Researcher: The target is a sulfurtransferase from Flammeovirgaceae bacterium: MKEIQDLIKSGSIIIDVRSNEEFREGHVSSSVNIPLNEVVNRIDEFKSIEQPFLLCCLSGHRSEQASEYLQSMNIECVNAGGWQQLQSWLSDHSD

The starting nanobody, numbered sequentially along its chain, is: EVQLVESGGGLVQAGGSLRLSCVASGITISDEDLAWYRQPPGNERDWVATIIEGVKLYADSVKGRFTVSRDNAKNTLYLQMNSLEPEDTATYYCWDDDYDIWGQGTLVTVSS

Folding the sequences together gives this model.
């Protein structure tokens, strides 16, 4: 997605909402892990992150759920989908 | 082998309530990240609610009206839907993250 690429190029932060174990097994190298089950209790951290930021997970469903929840709290963020698809897409658009 | 089967849908008048069930087999529901989605007629599936390690999240459109829960002994996920509106008319699906599987869906029709 062009919008996601533009946000990454501008230095937007990528948050991976998968479990710590999943993240350690492989992730977008520049991403930061905040598991979905911790999002509700760590809202203040999200408010301190420069907005807009990107969310990813395995298939895009958890990051969709997280993005909708955070947006309802007036936190600007974008669902970037699955981390492997995002990583592949970044490789295709990095020339 | 892994299956999710939804039930409890039906026709209900606005302001009414329904409880949907999603019975799982081949997985232990207490170990899973689970969600309810719904697909209004002619539209894409929309996220409704998620339960993950005891934490519950809701879409803004259903917050305060719907409650997700599970009964580990029955290996069943529930969606309690109160104060139903015609806009809640949809086929409701349960979803398991680890297996990326959906149930067959259960139709809820809310009449005005």
């Amino acid at each position: 997605m062009k919008e996601i690429q533009d946000l990454i190029k501008s230095g937007s932060i990528i948050i991976d909402v998968r479990s710590n174990e999943e993240f350690r097994e492989g992730h977008v190298s520049s991403s930061v892990n905040i598991p979905l089950n911790e999002v509700v209790n760590r809202i203040d951290e999200f408010k301190s992150i420069e907005q807009p930021f990107l969310l990813c997970c395995l298939s895009g469903h958890r990051s969709e759920q997280a993005s909708e929840y955070l947006q309802s709290m007036n936190i600007e963020c974008v669902n970037a989908g699955g981390w492997q698809q995002l990583q592949s897409w970044l490789s295709d658009h990095s020339d | 082998e892994v299956q999710l089967v939804e039930s409890g849908g039906g026709l209900v008048q606005a302001g009414g309530s329904l409880r949907l069930s999603c019975v799982a087999s081949g997985i232990t529901i207490s170990d899973e990240d689970l969600a309810w989605y719904r697909q209004p007629p002619g539209n894409e599936r929309d996220w409704v609610a998620t339960i993950i390690e005891g934490v519950k999240l809701y879409a803004d459109s259903v917050k305060g009206r719907f409650t997700v829960s599970r009964d580990n002994a029955k290996n069943t996920l529930y969606l309690q839907m109160n104060s139903l509106e015609p806009e809640d008319t949809a086929t409701y699906y349960c979803w398991d993250d680890d297996y990326d599987i959906w149930g067959q869906g259960t139709l809820v029709t809310v009449s005005s």

Modeller: All structures and binding outcomes here are computed predictions, not measurements.

Researcher: Is the nanobody variant with p.Ile52Val and p.Lys56Thr predicted to outperform the starting sequence?

Modeller: Yes, it outperforms it and becomes the parent sequence. In the binder's CDR2, Val52 rests against target Leu36 and Asn37, as the larger isoleucine does. Thr56 grazes target Val40, whereas the lysine has no lasting contact. A snugger hydrophobic fit may help, but neither mutation can take the credit alone.

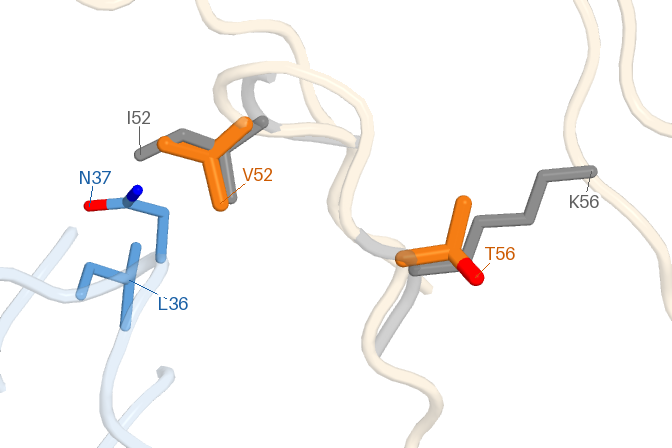
Position 52 and p.Lys56Thr are shown with target Leu36 and Asn37, with p.Ile52Val and the other change colored gray for old side chains and orange for new, and target residues blue. Here and below, any dashes link polar atoms that lie close in one sampled model; the description keeps to bonds found in a majority of the models.

Researcher: Would p.Ala35Pro with p.Val52Met be expected to help or hurt the interaction?

Modeller: Hurt, badly, with no reliable docking. In the parent, CDR1's Ala35 just brushes target Gln65. Proline could distort the backbone there, while methionine may be too long for Val52's place beside target Leu36 and Asn37.

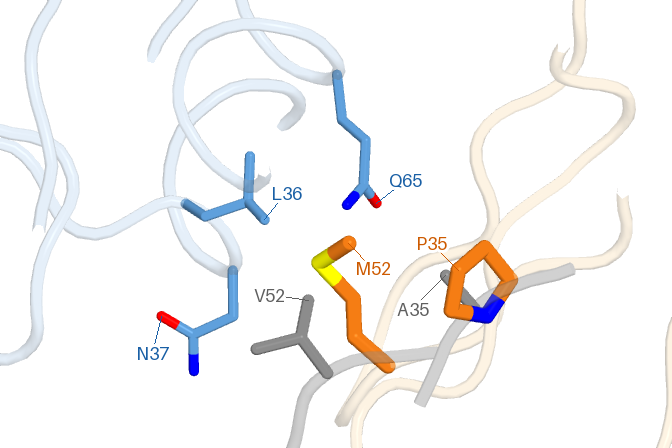
Mutations p.Val52Met and p.Ala35Pro with target Leu36, Asn37 and Gln65.

Researcher: How does p.Tyr58Gly with p.Asp97Leu stack up against the parent on predicted binding?

Modeller: Far behind it, and its placement is uncertain. The parent's Asp97, in CDR3, forms a salt bridge with target Arg62, which leucine cannot do. Binder Tyr58 only skims target Tyr69, but glycine could loosen the CDR2 backbone, so either mutation may contribute.

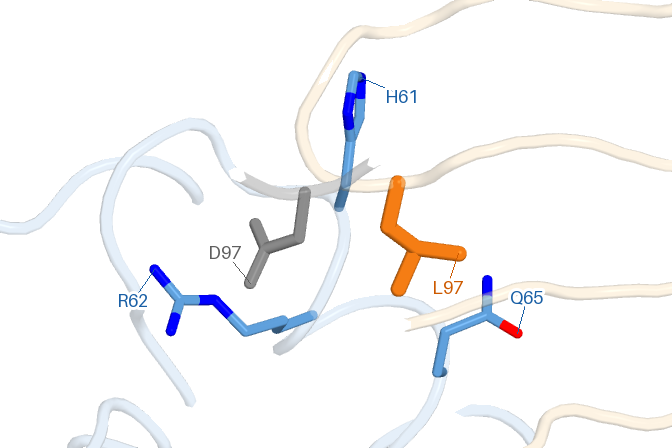
Mutation p.Asp97Leu with target His61, Arg62 and Gln65.

Researcher: What is the net modelled effect of p.Asp97Thr alone?

Modeller: A large net loss in binding, with no dependable complex. Threonine is small and polar but uncharged. This single mutation suggests that target Arg62 needs a negative partner here, and that a hydroxyl is no substitute.

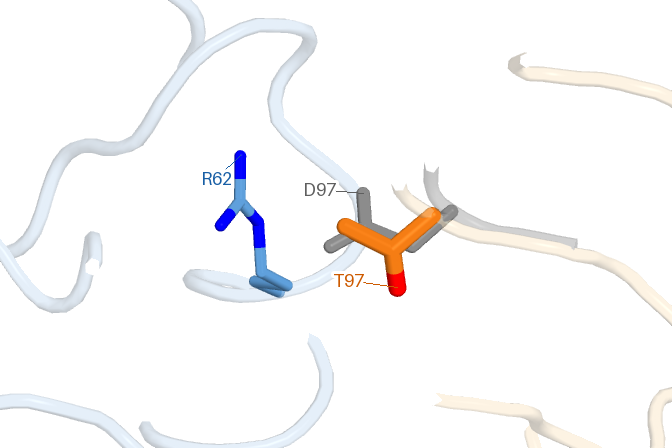
Mutation p.Asp97Thr with target Arg62.

Researcher: In which direction does predicted binding move with p.Val52Ile and p.Asp97Glu?

Modeller: Downward. Yet binder Glu97 keeps the salt bridge to target Arg62, and Ile52 still lies against target Leu36 and Asn37, so the contacts don't explain the decline. Each side chain gains a carbon, and either could fit less comfortably.

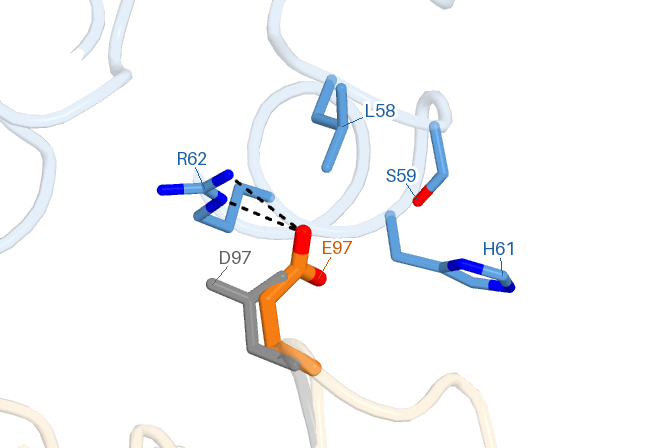
Mutation p.Asp97Glu with target Leu58, Ser59, His61 and Arg62.

Researcher: Is p.Glu53Asp with p.Leu57Pro expected to cost us any binding?

Modeller: Yes, a great deal, and no trustworthy pose emerges. In the parent's CDR2, Glu53 hydrogen-bonds to target Asn37, and Leu57 covers target Val40 and Tyr69. Aspartate retains the acid with a shorter reach, whereas proline gives up much of that hydrophobic cover and constrains the backbone. Proline seems the likelier cause.

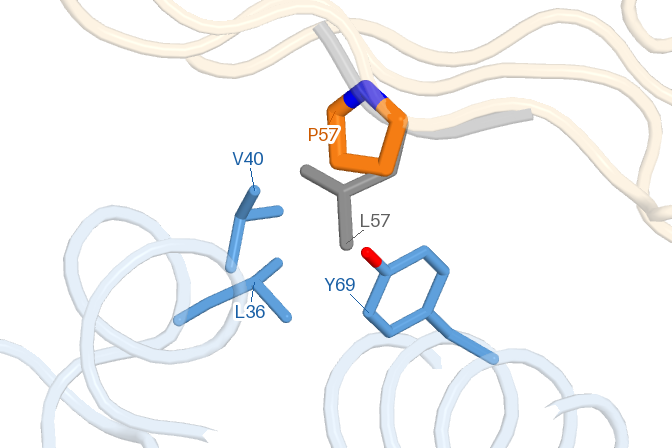
Mutation p.Leu57Pro, overlaid on the parent's pose, with target Leu36, Val40 and Tyr69.

Researcher: Does the variant with p.Val52Tyr, p.Glu53Phe and p.Tyr58Thr outperform the parent in the predictions?

Modeller: No, it underperforms severely and cannot be placed with confidence. Two aromatic rings may crowd the spot beside target Leu36 and Asn37, and phenylalanine cannot make Glu53's hydrogen bond. The share due to binder position 58, at the edge of the interface, is unclear.

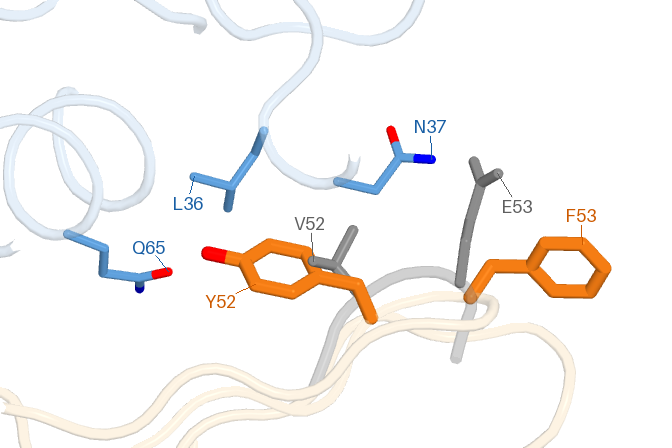
Mutations p.Val52Tyr and p.Glu53Phe, overlaid on the parent's pose, with target Leu36, Asn37 and Gln65.

Researcher: Would p.Asp97Asn with p.Asp100Lys help or hurt modelled binding?

Modeller: Hurt, greatly, leaving the docking unresolved. Asparagine keeps Asp97's shape but lacks the charge that pairs with target Arg62. The parent's Asp100, also in CDR3, lightly touches target Ser59 and His61, and a lysine there brings positive charge toward the same region. Both may weaken the electrostatic match.

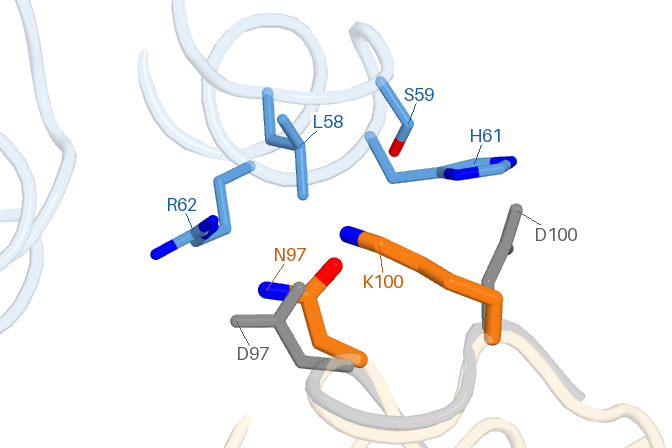
Mutations p.Asp97Asn and p.Asp100Lys, overlaid on the parent's pose, with target Leu58, Ser59, His61 and Arg62.

Researcher: Where is p.Val52Tyr by itself predicted to stand against the parent?

Modeller: Far behind, without a settled pose. So this mutation alone is enough for a loss like the triple variant's. The space against target Leu36 and Asn37 probably suits a compact side chain and cannot take a ring.

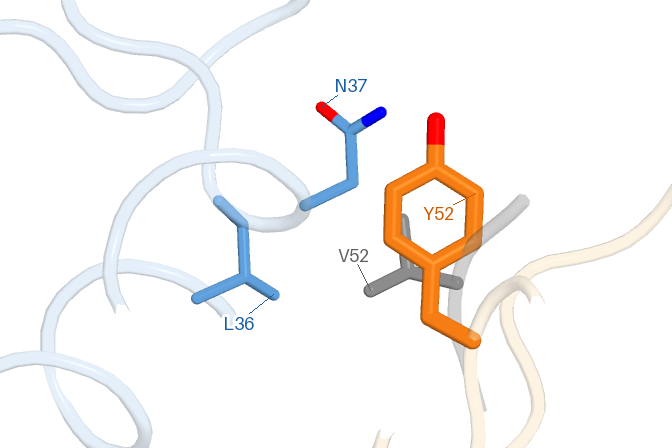
Mutation p.Val52Tyr with target Leu36 and Asn37.

Researcher: What net effect is computed for p.Thr50Arg with p.Leu57Tyr?

Modeller: A heavy net loss in binding, with no credible arrangement of the pair. The parent's Thr50, in CDR2, sits against target Gln65 and hydrogen-bonds to it. Arginine may be too long for that close contact, and tyrosine may overfill Leu57's place on target Val40 and Tyr69.

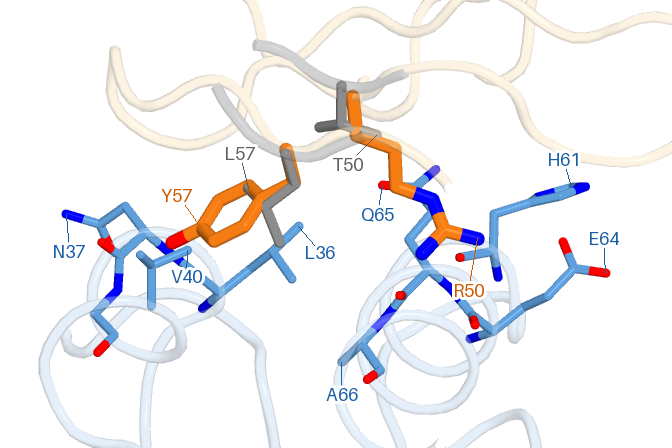
Mutations p.Thr50Arg and p.Leu57Tyr, overlaid on the parent's pose, with target residues including Leu36, Val40, Glu64 and Gln65.

Researcher: Which way does predicted binding go with p.Thr50Val, p.Tyr58Arg and p.Asp100Asn?

Modeller: Sharply downward, and the pose is in doubt. Valine matches threonine's size but has no hydroxyl to offer target Gln65. That is a plausible cause, though the other mutations also make the binder more positive at the margins of the interface.

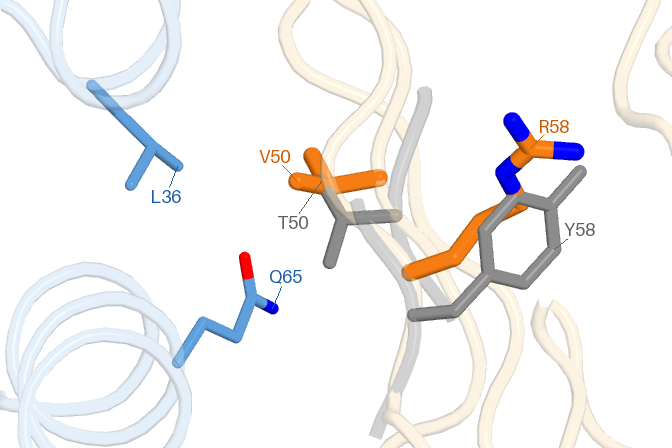
Mutations p.Thr50Val and p.Tyr58Arg with target Leu36 and Gln65.

Researcher: Does p.Val52Thr cost us anything in the modelled interaction?

Modeller: Yes, some binding is lost. Binder Thr52 still contacts target Leu36 and Asn37, but it replaces a methyl with a hydroxyl. A polar group probably suits the leucine's greasy surface less well, so this position appears to need hydrophobicity as well as small size.

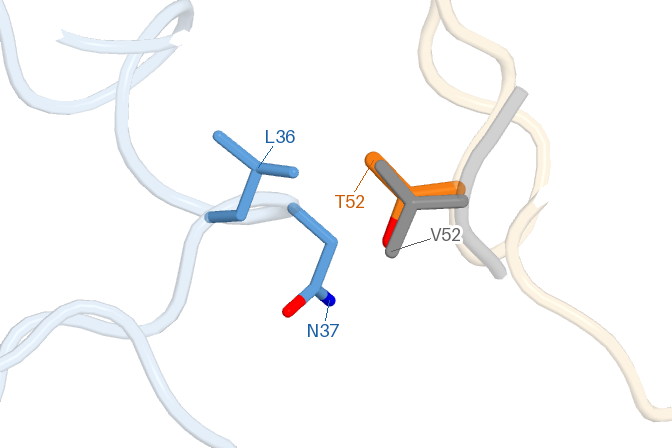
Mutation p.Val52Thr with target Leu36 and Asn37.

Researcher: Is the variant with p.Asp97Pro and p.Asp100Ile expected to outperform the parent?

Modeller: No, it falls far short, with no reliable pose. CDR3 loses both the acid that pairs with target Arg62 and the one near target Ser59 and His61. Proline may also reshape the loop, though losing the charge at 97 could be sufficient.

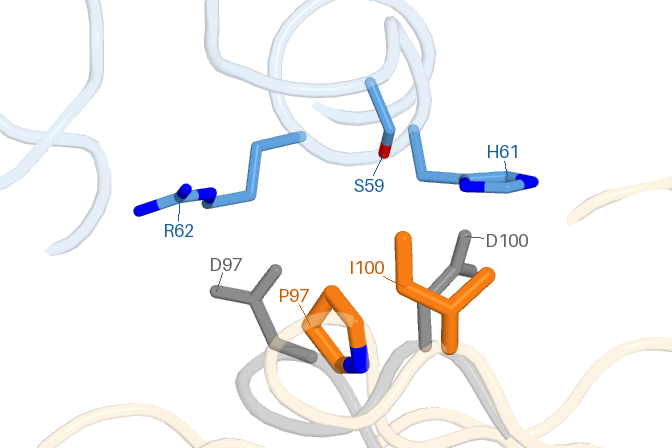
Mutations p.Asp100Ile and p.Asp97Pro, overlaid on the parent's pose, with target Ser59, His61 and Arg62.

Researcher: Would p.Trp95Lys help or hurt, according to the predictions?

Modeller: Hurt, severely, and the docking becomes uncertain. In the parent's CDR3, Trp95 leans on target His61. Lysine takes away the broad aromatic surface and adds positive charge near target Arg62, and either effect could explain the loss.

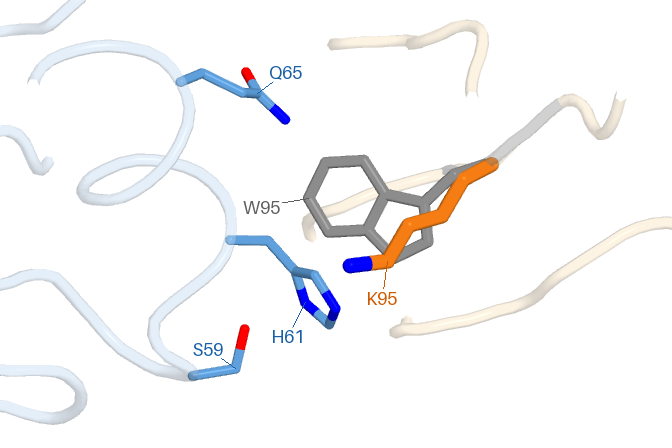
Mutation p.Trp95Lys, overlaid on the parent's pose, with target Ser59, His61 and Gln65.

Researcher: How does p.Glu53His compare with the parent on computed binding?

Modeller: It comes in behind. Binder His53 still rests on target Asn37, but the glutamate's hydrogen bond is gone. A carboxylate readily accepts a hydrogen bond from an asparagine amide, and contact alone apparently doesn't make up for it.

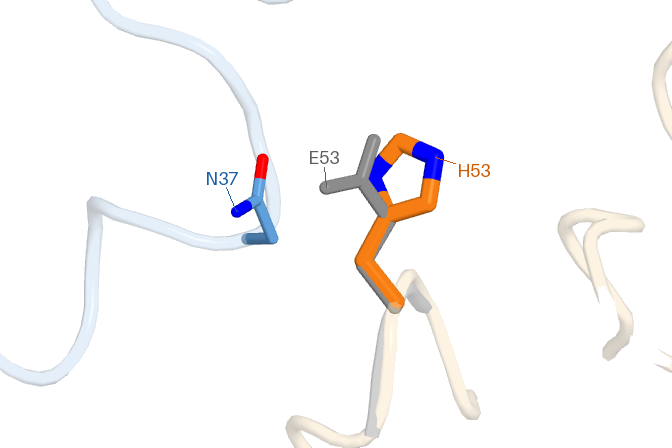
Mutation p.Glu53His with target Asn37.

Researcher: What is the net predicted effect of p.Glu32Lys, p.Glu53Asp and p.Asp98Glu together?

Modeller: A net gain in binding, and this variant becomes the parent sequence. Binder Asp53 keeps both the packing and the hydrogen bond with target Asn37. Binder positions 32 in CDR1 and 98 in CDR3 have no persistent target contact before or after, so the contacts don't reveal the source of the gain. Aspartate's fit here does point further to proline as the problem in the earlier p.Glu53Asp and p.Leu57Pro pair.

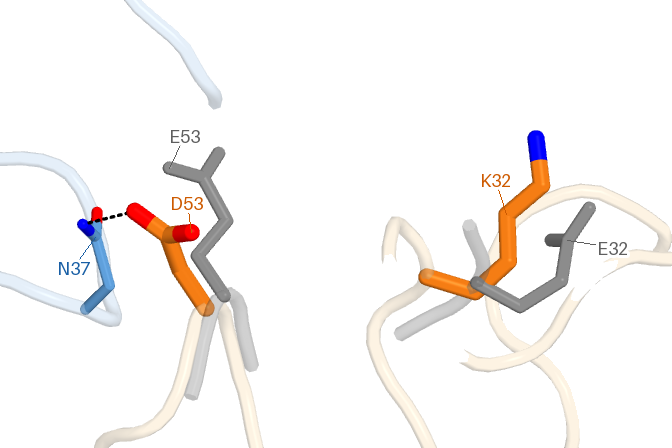
Mutations p.Glu53Asp and p.Glu32Lys with target Asn37.

Researcher: In which direction do p.Asp53Tyr, p.Leu57Ile and p.Asp97Glu take modelled binding?

Modeller: Steeply downward, with no convincing complex. Tyrosine removes the acid facing target Asn37, isoleucine changes the shape lying on target Val40 and Tyr69, and glutamate lengthens the partner of target Arg62. Binder Glu97 holds its salt bridge in an earlier variant, which casts suspicion on the other two without settling the matter.

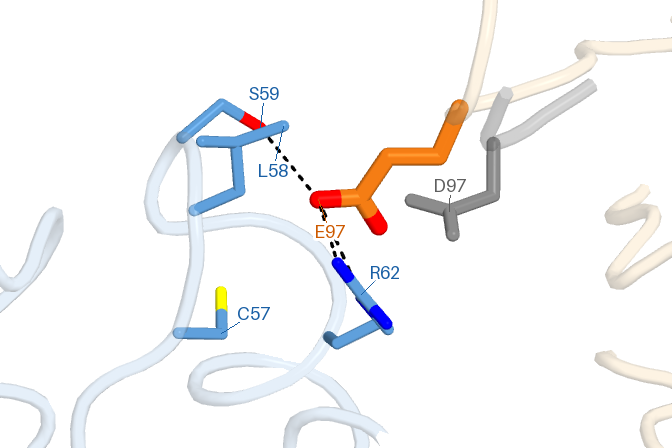
Mutation p.Asp97Glu with target Cys57, Leu58, Ser59 and Arg62.

Researcher: Is p.Asp33Ile predicted to cost us anything in binding?

Modeller: No, it brings a large gain and is carried forward. In CDR1, Asp33 makes only glancing contact with target Arg62, whereas Ile33 nestles against both that arginine and target Leu36. It probably buries the leucine along with the hydrocarbon part of the arginine, whose charge is already paired with binder Asp97. Binder Asp53 stops packing against target Asn37 but keeps its hydrogen bond.

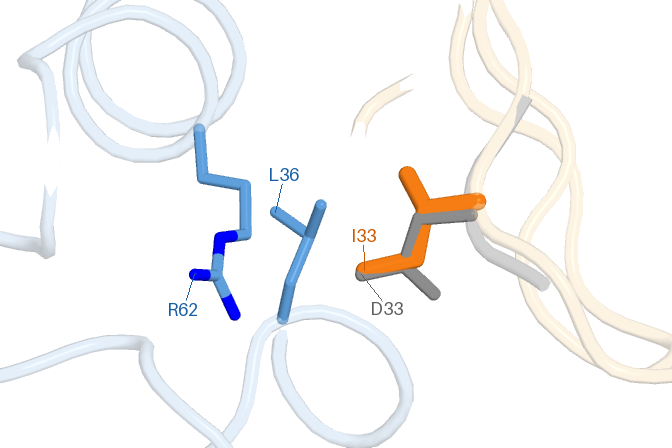
Mutation p.Asp33Ile with target Leu36 and Arg62.

Researcher: Which design is best overall?

Modeller: That last variant, which has a confidently modelled interface and is predicted to bind far better than the start. It carries p.Glu32Lys, p.Asp33Ile, p.Ile52Val, p.Glu53Asp, p.Lys56Thr and p.Asp98Glu.

Its sequence is: EVQLVESGGGLVQAGGSLRLSCVASGITISDKILAWYRQPPGNERDWVATIVDGVTLYADSVKGRFTVSRDNAKNTLYLQMNSLEPEDTATYYCWDDEYDIWGQGTLVTVSS

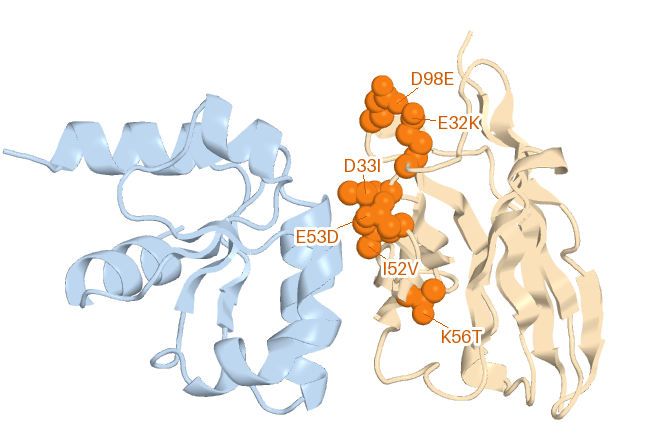
The whole final complex, with the target pale blue, the binder pale orange and side chains that differ from the start as orange spheres.

Researcher: What does this target want from a binder?

Modeller: On this mostly helical surface, the predictions favor compact hydrophobic side chains around target Leu36: isoleucine at binder position 33 and valine at 52. They favor aspartate at 97 for target Arg62, an acid at 53 for target Asn37, and tryptophan at 95 against target His61. Binder Thr50 on target Gln65 and Leu57 on target Val40 and Tyr69 also look worth keeping, although they change only alongside other mutations.

Other contacts in the final model are not tested individually. In the binder's framework, Tyr37 hydrogen-bonds to target Glu64 and Gln65, Trp47 lies across target Gln65, Glu68 and Tyr69, and Asp60 and Lys63 meet target Ser72. Binder Val55 touches target Val40, while binder Asp100 and Trp102 engage target His61.

The predictions argue against a bulky or polar residue at binder position 52, a neutral one at 97, lysine at 95 and giving up the hydrogen bond at 53. Prolines at the interface also look risky, though each comes paired with another mutation.